# A Two-Helix Minibinder on the Helical Surface of Peptide Deformylase

## The target and its site

The target is a chain annotated as peptide deformylase from Notothenioidei, possibly one domain of the full protein. Peptide deformylases remove the formyl group from the first methionine of newly made proteins. Both the structures and the binding effects described here are computed predictions; none has been measured.

Target sequence: MWSGFLPREEKYSGRHRLLPRFCTNCSQRLIGWLELRDLMDVYQRSVFSRSAVRKLLSPEYKALLYRIQHTLQLCVSSPTPSKWYEAIKKMEKKIKKKRRDERALKAVREFNFVLIWINELQHQNM

The binder is a 66-residue minibinder whose two helices both face the target.

Starting design: MSKKEKPKKILVEDAIELAKAQIELLEKLYEEKKDEDEEDELEYKYTVGILKLIIESLEEEKKKLQ

Predicted starting complex, target first:
């Protein structure tokens, strides 16, 4: 017999994290500025572009996203894809597969990890 | 100078403001789900706390980069 679903659990439709499990000072999936650039590109084209997400964003939020993405594209302009580009593309495919609005909103909630990584990368060259 | 250090100086101010805006966005999302789950409130408060610490950390870094 099915037990009832909590609305939060139905909203997430699977309990796993969308973002790859990167770290800034480990031997496994080390995130750097190149990964951050590629990740911001995915967020802009596959998360923040969704109408369900865009309607929640202030004009200031949208402008800041664009400014950060633009800065990364100009200042982190390596012609080579980031080391973890394929993991980032796999995340994008998961977001676009099904229940796209729910997954886009989940990715917005996970954007806190991107901000954590920006903060950590800002401190690495100390 | 390495090009890797350029994003740090340019990004810090925008990252501070985006973290503040993320707090406002999370507040909107939490208010839309009001009364659904007490654990959602704890997760929201914890996440806002982390973002505030990030803002403080980036503000300190901004001073060093000037």
């Amino acid at each position: 017999m099915w037990s009832g679903f909590l609305p939060r659990e139905e909203k997430y439709s699977g309990r796993h994290r969308l973002l790859p499990r990167f770290c800034t000072n480990c031997s496994q999936r080390l995130i750097g500025w190149l990964e951050l650039r590629d990740l911001m590109d995915v967020y802009q084209r596959s998360v923040f572009s969704r109408s369900a997400v865009r309607k929640l964003l202030s004009p200031e939020y949208k402008a800041l996203l664009y400014r950060i993405q633009h800065t990364l594209q100009l200042c982190v302009s390596s012609p080579t894809p980031s080391k973890w580009y394929e993991a980032i593309k796999k995340m994008e495919k998961k977001i676009k597969k099904k229940r796209r609005d729910e997954r886009a909103l989940k990715a917005v909630r996970e954007f806190n990890f991107v901000l954590i990584w920006i903060n950590e990368l800002q401190h690495q060259n100390m | 100078m390495s090009k890797k250090e350029k994003p740090k100086k340019i990004l810090v101010e925008d990252a501070i403001e985006l973290a503040k805006a993320q707090i406002e966005l999370l507040e909107k999302l939490y208010e839309e789900k009001k009364d659904e789950d007490e654990e959602d409130e704890l997760e929201y408060k914890y996440t806002v706390g982390i973002l505030k610490l990030i803002i403080e950390s980036l503000e300190e870094e901004k001073k060093k980069l000037q």

The site is mostly helical. Its center is greasy, lined by target residues Y61, L64, L65, I68, F111, L115 and I116. Around this lie polar and charged groups: R67, R109, N112, N119, Q122 and H123. In the starting design, binder L18 sits in the greasy center, L11 packs against W33 and T71, and L25 reaches L56 and Y61. D14 forms a salt bridge with R67, and Q22 hydrogen-bonds to Y61 and to the backbone of V108. On the second helix, I50, I54 and L58 cover I116, N119 and Q122, while S57 hydrogen-bonds to N119 and H123.

## The end of the second helix

The first candidate, L58N/E61Y, is strongly disfavored by the calculation, so the starting design remains the parent. In the parent, binder L58 packs on target N119 and Q122, and E61 packs on H123. N58 replaces that packing with a hydrogen bond to N119, while Y61 touches H123 and M126. Nearby, S57 loses its hydrogen bonds to N119 and H123. Trading a greasy side chain for a smaller polar one may cost packing here, but the two edits are not tested apart.

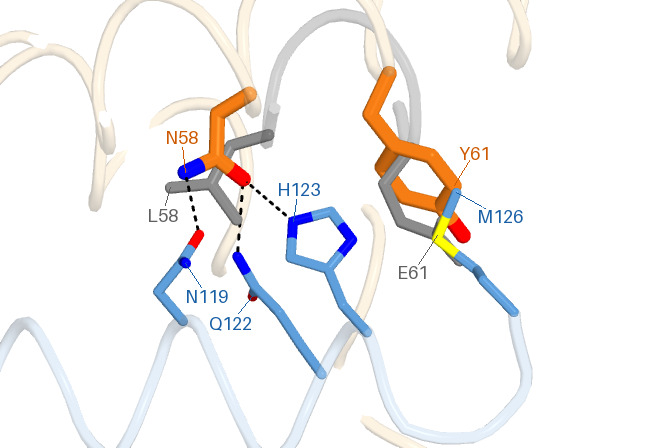
Close-up of L58N/E61Y, with the old side chains in gray, the new ones in orange and target residues N119, Q122, H123 and M126 in blue. Each close-up shows one of several predicted models, with close polar atoms joined by dashes; the text goes by what most predictions agree on, which may be fewer bonds.

## Position 18 in the first helix

The next candidate is E5N/L18F. The calculation strongly disfavors it, and the parent is unchanged. Residue 5 has no steady target contact with either side chain. F18 touches the same six target residues as L18 (Y61, L64, L65, I68, F111 and L115), but D14 loses its packing on L64. The contact list alone does not account for so large a drop; a plausible inference is that the bulkier aromatic ring fits less well in an already filled pocket.

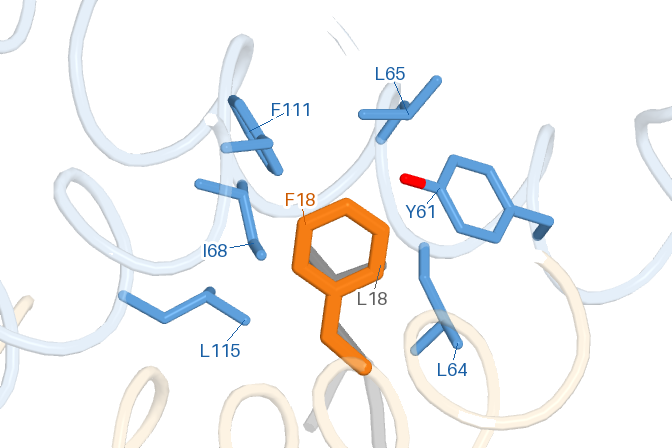
Close-up of L18F beside target residues Y61, L64, L65, I68, F111 and L115.

L18I/L65M, also built on the starting design, is neither favored nor disfavored by the calculation, and the parent stays. I18 keeps all six contacts of L18. The binder's own residue 65 has no steady contact before or after the edit, and L11 gains packing on target I118. Isoleucine is as greasy as leucine and similar in size, which probably explains why the pocket accepts it.

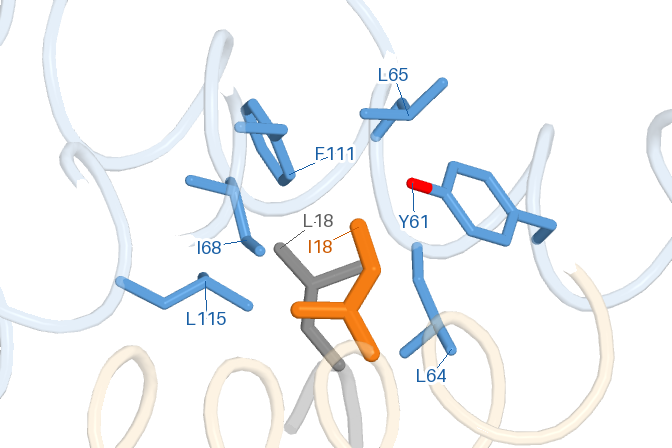
Close-up of L18I beside target residues Y61, L64, L65, I68, F111 and L115.

With L18F/E36W, the candidate is again strongly disfavored by the calculation and is not carried forward. F18 keeps the six contacts of L18, and residue 36 touches nothing steadily as either glutamate or tryptophan. The visible losses lie on the second helix, where S57 no longer hydrogen-bonds to N119 and L58 no longer packs on Q122. The size of the phenylalanine may again be a burden, although E36W cannot be ruled out as a contributor.

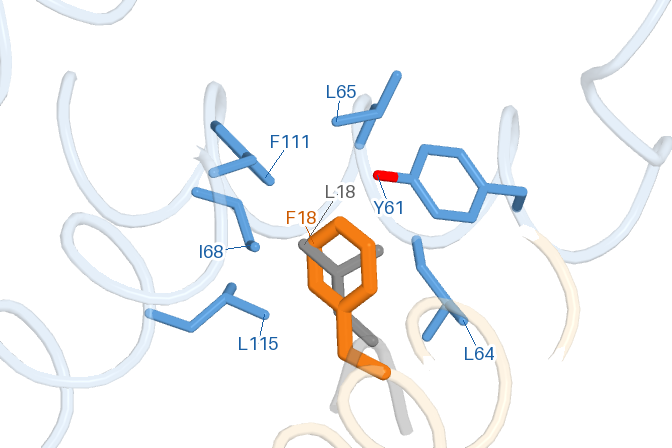
Close-up of L18F, from the candidate L18F/E36W, beside target residues Y61, L64, L65, I68, F111 and L115.

D14Q/L18F is disfavored by the calculation, plainly rather than strongly, and the parent holds. D14 packs on L64, R67 and I68 and pairs its negative charge with the positive R67. Q14 keeps the packing on R67 and I68 and gains a hydrogen bond to T71, but it loses the salt bridge and the contact with L64. F18 retains its neighbors, while Q22 no longer packs on L115. The larger ring may contribute once more, but its share cannot be separated from that of D14Q.

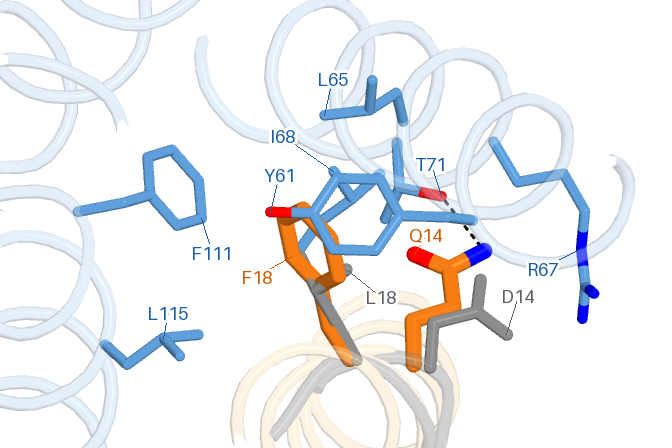
Close-up of D14Q/L18F beside target residues Y61, L65, R67, I68, T71, F111 and L115.

## The second helix and the flanks of the first

L53D/I54V is favored by the calculation, and it becomes the new parent. Residue 53 has no steady target contact as leucine or aspartate. I54 packs on L115, I116 and N119; the smaller V54 keeps I116 and N119 but gives up L115. Elsewhere, L42 gains packing on target Y12. These modest changes do not clearly explain the gain, and neither edit can be credited alone.

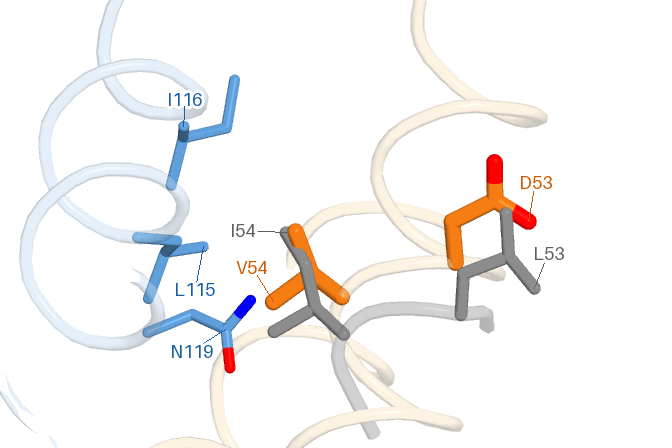
Close-up of L53D/I54V beside target residues L115, I116 and N119.

The candidate A15K/L42V is disfavored by the calculation, so the L53D/I54V design stays the parent. A15 only grazes target I68, L115 and I118, whereas K15 hydrogen-bonds to N119 and Q122. V42 packs on Y12 just as L42 does. The whole binder shifts: P7 gains a backbone hydrogen bond to Q122 and I10 gains packing on I68 and L72, but K8 loses Q122 and L11 loses W33 and I68. A likely cost is placing a charged side chain beside a greasy patch, even though it finds polar partners.

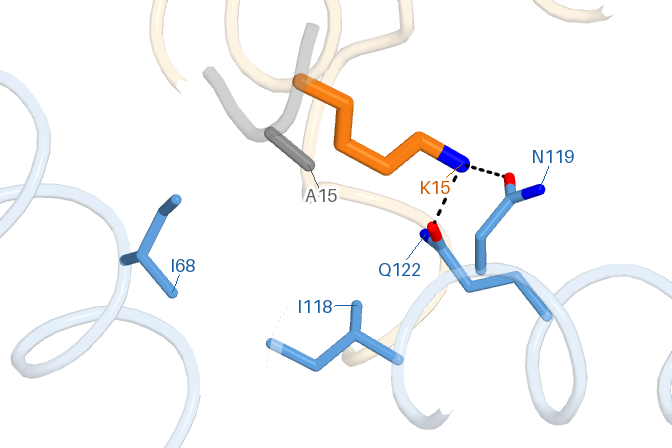
Close-up of A15K beside target residues I68, I118, N119 and Q122.

Next comes T47H/V54M, which the calculation strongly disfavors; the parent does not change. H47 hydrogen-bonds to N112 and packs on N112 and F113, where T47 packs on N112 alone. M54 touches L115 as well as I116 and N119. Despite these additions, the binder shifts. L29 reaches R109, and E43 forms a salt bridge with K106 but lies near the like charge of E110. Meanwhile L11 loses W33, and D14 loses its packing on R67 and I68. The longer methionine may be crowded where valine fits, though T47H could matter as much.

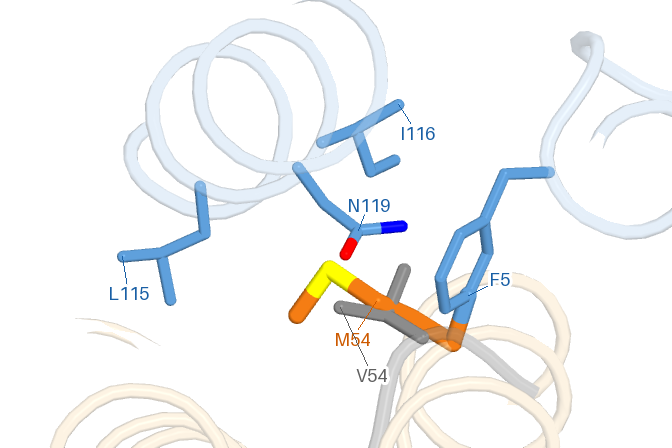
Close-up of V54M beside target residues F5, L115, I116 and N119.

P7T/T47L is favored by the calculation and replaces the parent. P7 packs on C75, while T7 makes only light contact with T71, C75 and M126. At position 47, the packing of threonine on N112 gives way to a hydrogen bond from the backbone of L47 to N112. K4 and K8 both gain packing on M126 and L25 gains L57, while L42 loses Y12 and L51 loses L115. The added contact around M126 may help, but the two edits arrive together and their shares are unknown.

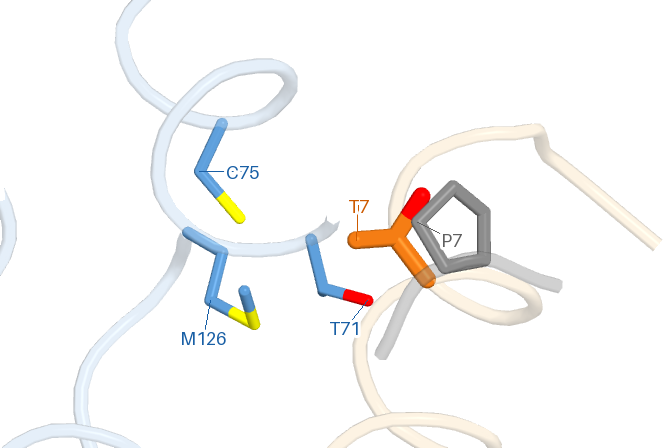
Close-up of P7T beside target residues T71, C75 and M126.

## The polar rim and the neighboring helix ends

A15V/A19S/Q22H is neither favored nor disfavored by the calculation, and the P7T/T47L design remains the parent. V15 packs on I68 and I118, which A15 only grazes. S19, like A19, lightly touches L115. H22 keeps the hydrogen bonds of Q22 to Y61, N112 and the backbone of V108, and adds packing on Y61, V108 and F111 to that on L115. E39 also gains a salt bridge with target K11. Against this, K4 loses M126, L11 loses I68 and L18 loses L115; these losses may offset the gains.

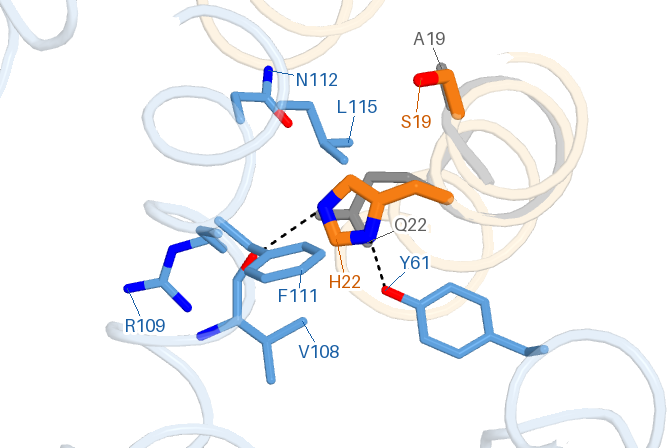
Close-up of A19S and Q22H, from the candidate A15V/A19S/Q22H, beside target residues Y61, V108, R109, F111, N112 and L115.

Q22H/K64R leaves the calculation equally indifferent, and the parent is kept. H22 has the same contacts as in the preceding candidate, residue 64 has no steady contact as lysine or arginine, and L51 gains packing on L115. Glutamine and histidine are both polar and can both hydrogen-bond, which fits the level outcome.

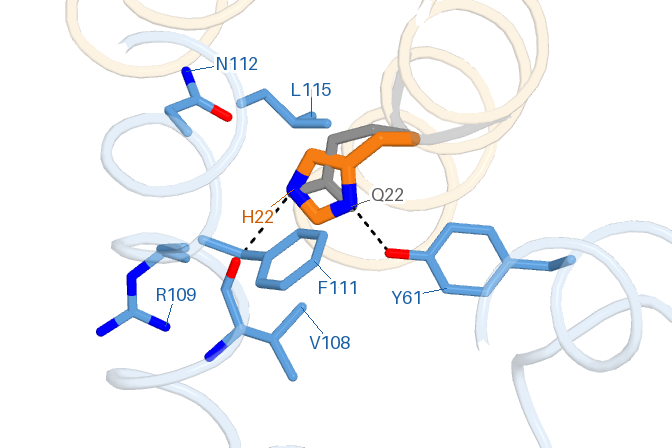
Close-up of Q22H beside target residues Y61, V108, R109, F111, N112 and L115.

For D14Y/E61S, too, the calculation shows no clear preference, and the parent stands. Y14 gives up the salt bridge with R67 but still packs on L64, R67 and I68. S61 hydrogen-bonds to Q122, on which E61 only packs, and L11 gains L72. The large aromatic side chain may make up in packing for the charge it lacks.

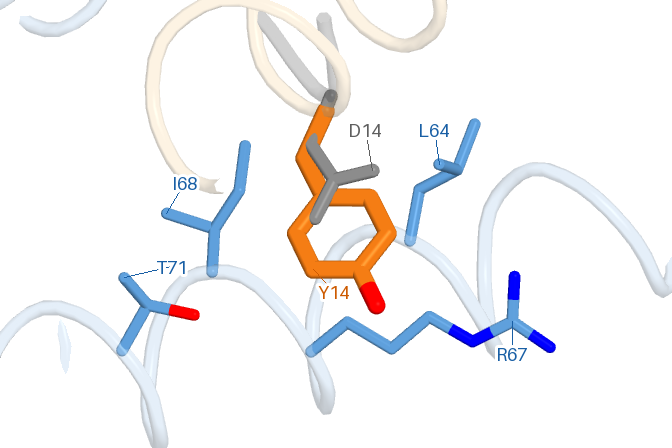
Close-up of D14Y beside target residues L64, R67, I68 and T71.

K8R/Y46M is likewise neither favored nor disfavored by the calculation, leaving the parent in place. K8 hydrogen-bonds to the backbone of Q122 and packs on Q122 and M126; the binder's R8 instead packs on N125. Y46 has no steady contact, whereas M46 packs on the target's own R8 and on Y12. E61 gains a hydrogen bond to H123 and packing on it, while L58 loses Q122. Contacts lost in one place are broadly replaced in another, consistent with the level result.

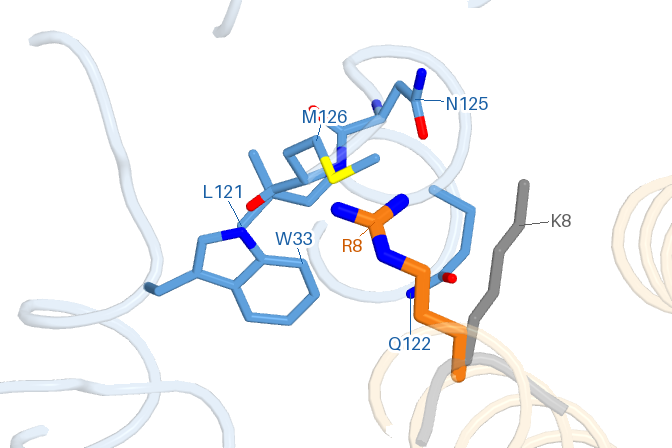
Close-up of K8R beside target residues W33, L121, Q122, N125 and M126.

## The middle of both helices

A15L/E17D/L58F is disfavored by the calculation, and the parent is retained. L15 packs on I68 and I118. D17 keeps the packing of E17 on L64 and no longer lies near the like charge of E60. F58 holds the contacts of L58 with N119 and Q122. The losses fall on neighbors: L11 leaves W33 and I118, and V12 leaves Q122. Added bulk at 15 or 58 may disturb this packing, but no single edit is isolated.

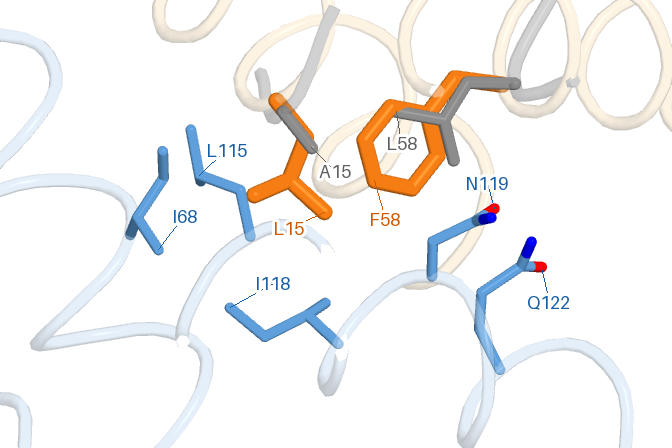
Close-up of A15L and L58F, from the candidate A15L/E17D/L58F, beside target residues I68, L115, I118, N119 and Q122.

The candidate A15V/D40A/I50Q is favored by the calculation and becomes the parent. V15 packs on I68 and I118, and residue 40 has no steady contact as aspartate or alanine. I50 packs on F5 and I116; Q50 drops F5, keeps I116 and adds a hydrogen bond to N112. Y46 gains E9, while L11 loses I68, V12 loses Q122 and Q22 loses L115. Glutamine may suit a place where a polar group borders a greasy one, but A15V and D40A share any credit.

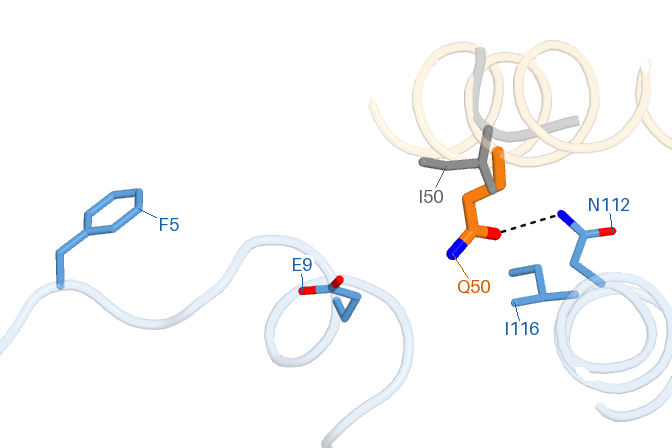
Close-up of I50Q beside target residues F5, E9, N112 and I116.

L42E/E61D is neither favored nor disfavored by the calculation, so the A15V/D40A/I50Q design remains the parent. L42 only grazes Y12, whereas E42 packs on it, hydrogen-bonds to it and forms a salt bridge with target K11. D61 hydrogen-bonds to H123 and packs on M126, where E61 packs on H123. V12 regains Q122 and K64 reaches M126. K8, however, exchanges its contacts with Q122 and M126 for a hydrogen bond to the backbone of N125. That exchange may cancel the new charge pairing.

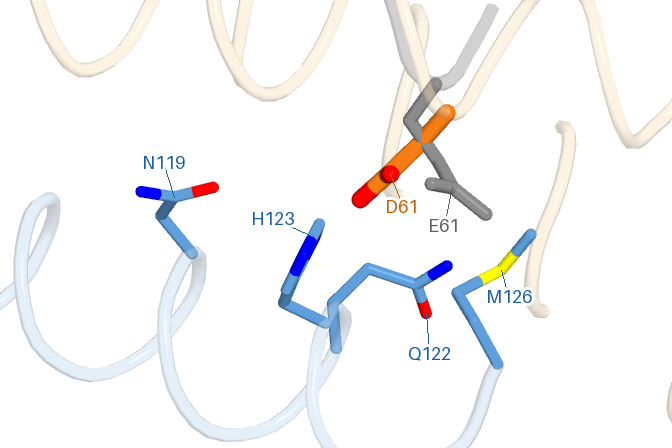
Close-up of E61D beside target residues N119, Q122, H123 and M126.

## The assembled interface

The best design overall is the one that carries P7T, A15V, D40A, T47L, I50Q, L53D and I54V. The calculation strongly favors it over the starting design, and its interface is predicted with confidence.

Final design: MSKKEKTKKILVEDVIELAKAQIELLEKLYEEKKDEDEEAELEYKYLVGQLKDVIESLEEEKKKLQ

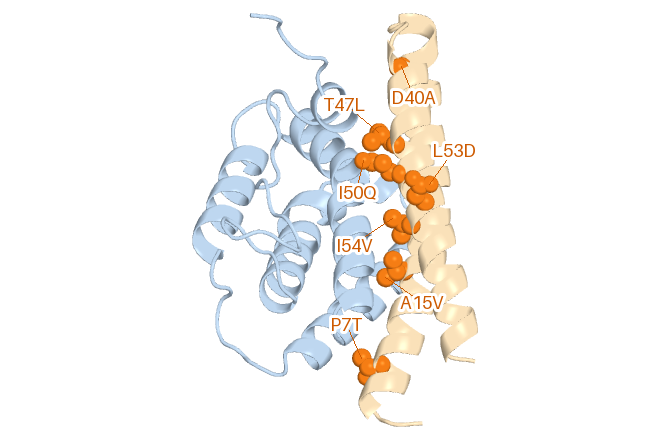
The whole final complex, with the target in pale blue, the binder in pale orange and the side chains that differ from the starting design as orange spheres.

## What this target wants from a binder

The predictions favor a greasy ridge on the first helix, edged with polar groups. Position 18 carries the center and appears to need a medium-sized aliphatic side chain. Leucine and isoleucine are both accepted, while phenylalanine appears only in disfavored candidates, though always with a partner edit. L11 and L25 extend the ridge toward W33 and L56. At 15, valine occurs in one favored and one level candidate; lysine and leucine occur only in disfavored ones, so a small greasy side chain looks safest.

Around the ridge, position 22 needs a hydrogen-bonding side chain, and glutamine and histidine seem interchangeable. At 14, aspartate pairs with R67, but tyrosine in a level candidate suggests that the charge is not essential. Lysine or arginine serves at 8.

The second helix calls for a mixture. Valine at 54 and glutamine at 50 belong to favored combinations, whereas methionine at 54 belongs to a strongly disfavored one. L58 is best left alone, since both its asparagine and phenylalanine versions fall in disfavored candidates. Position 61 accepts glutamate, serine or aspartate, with tyrosine doubtful.

The main things to avoid are extra bulk where the greasy surface is already filled and charge placed against its center. Because nearly every edit arrives with others, these remain leanings of the predictions, not settled rules.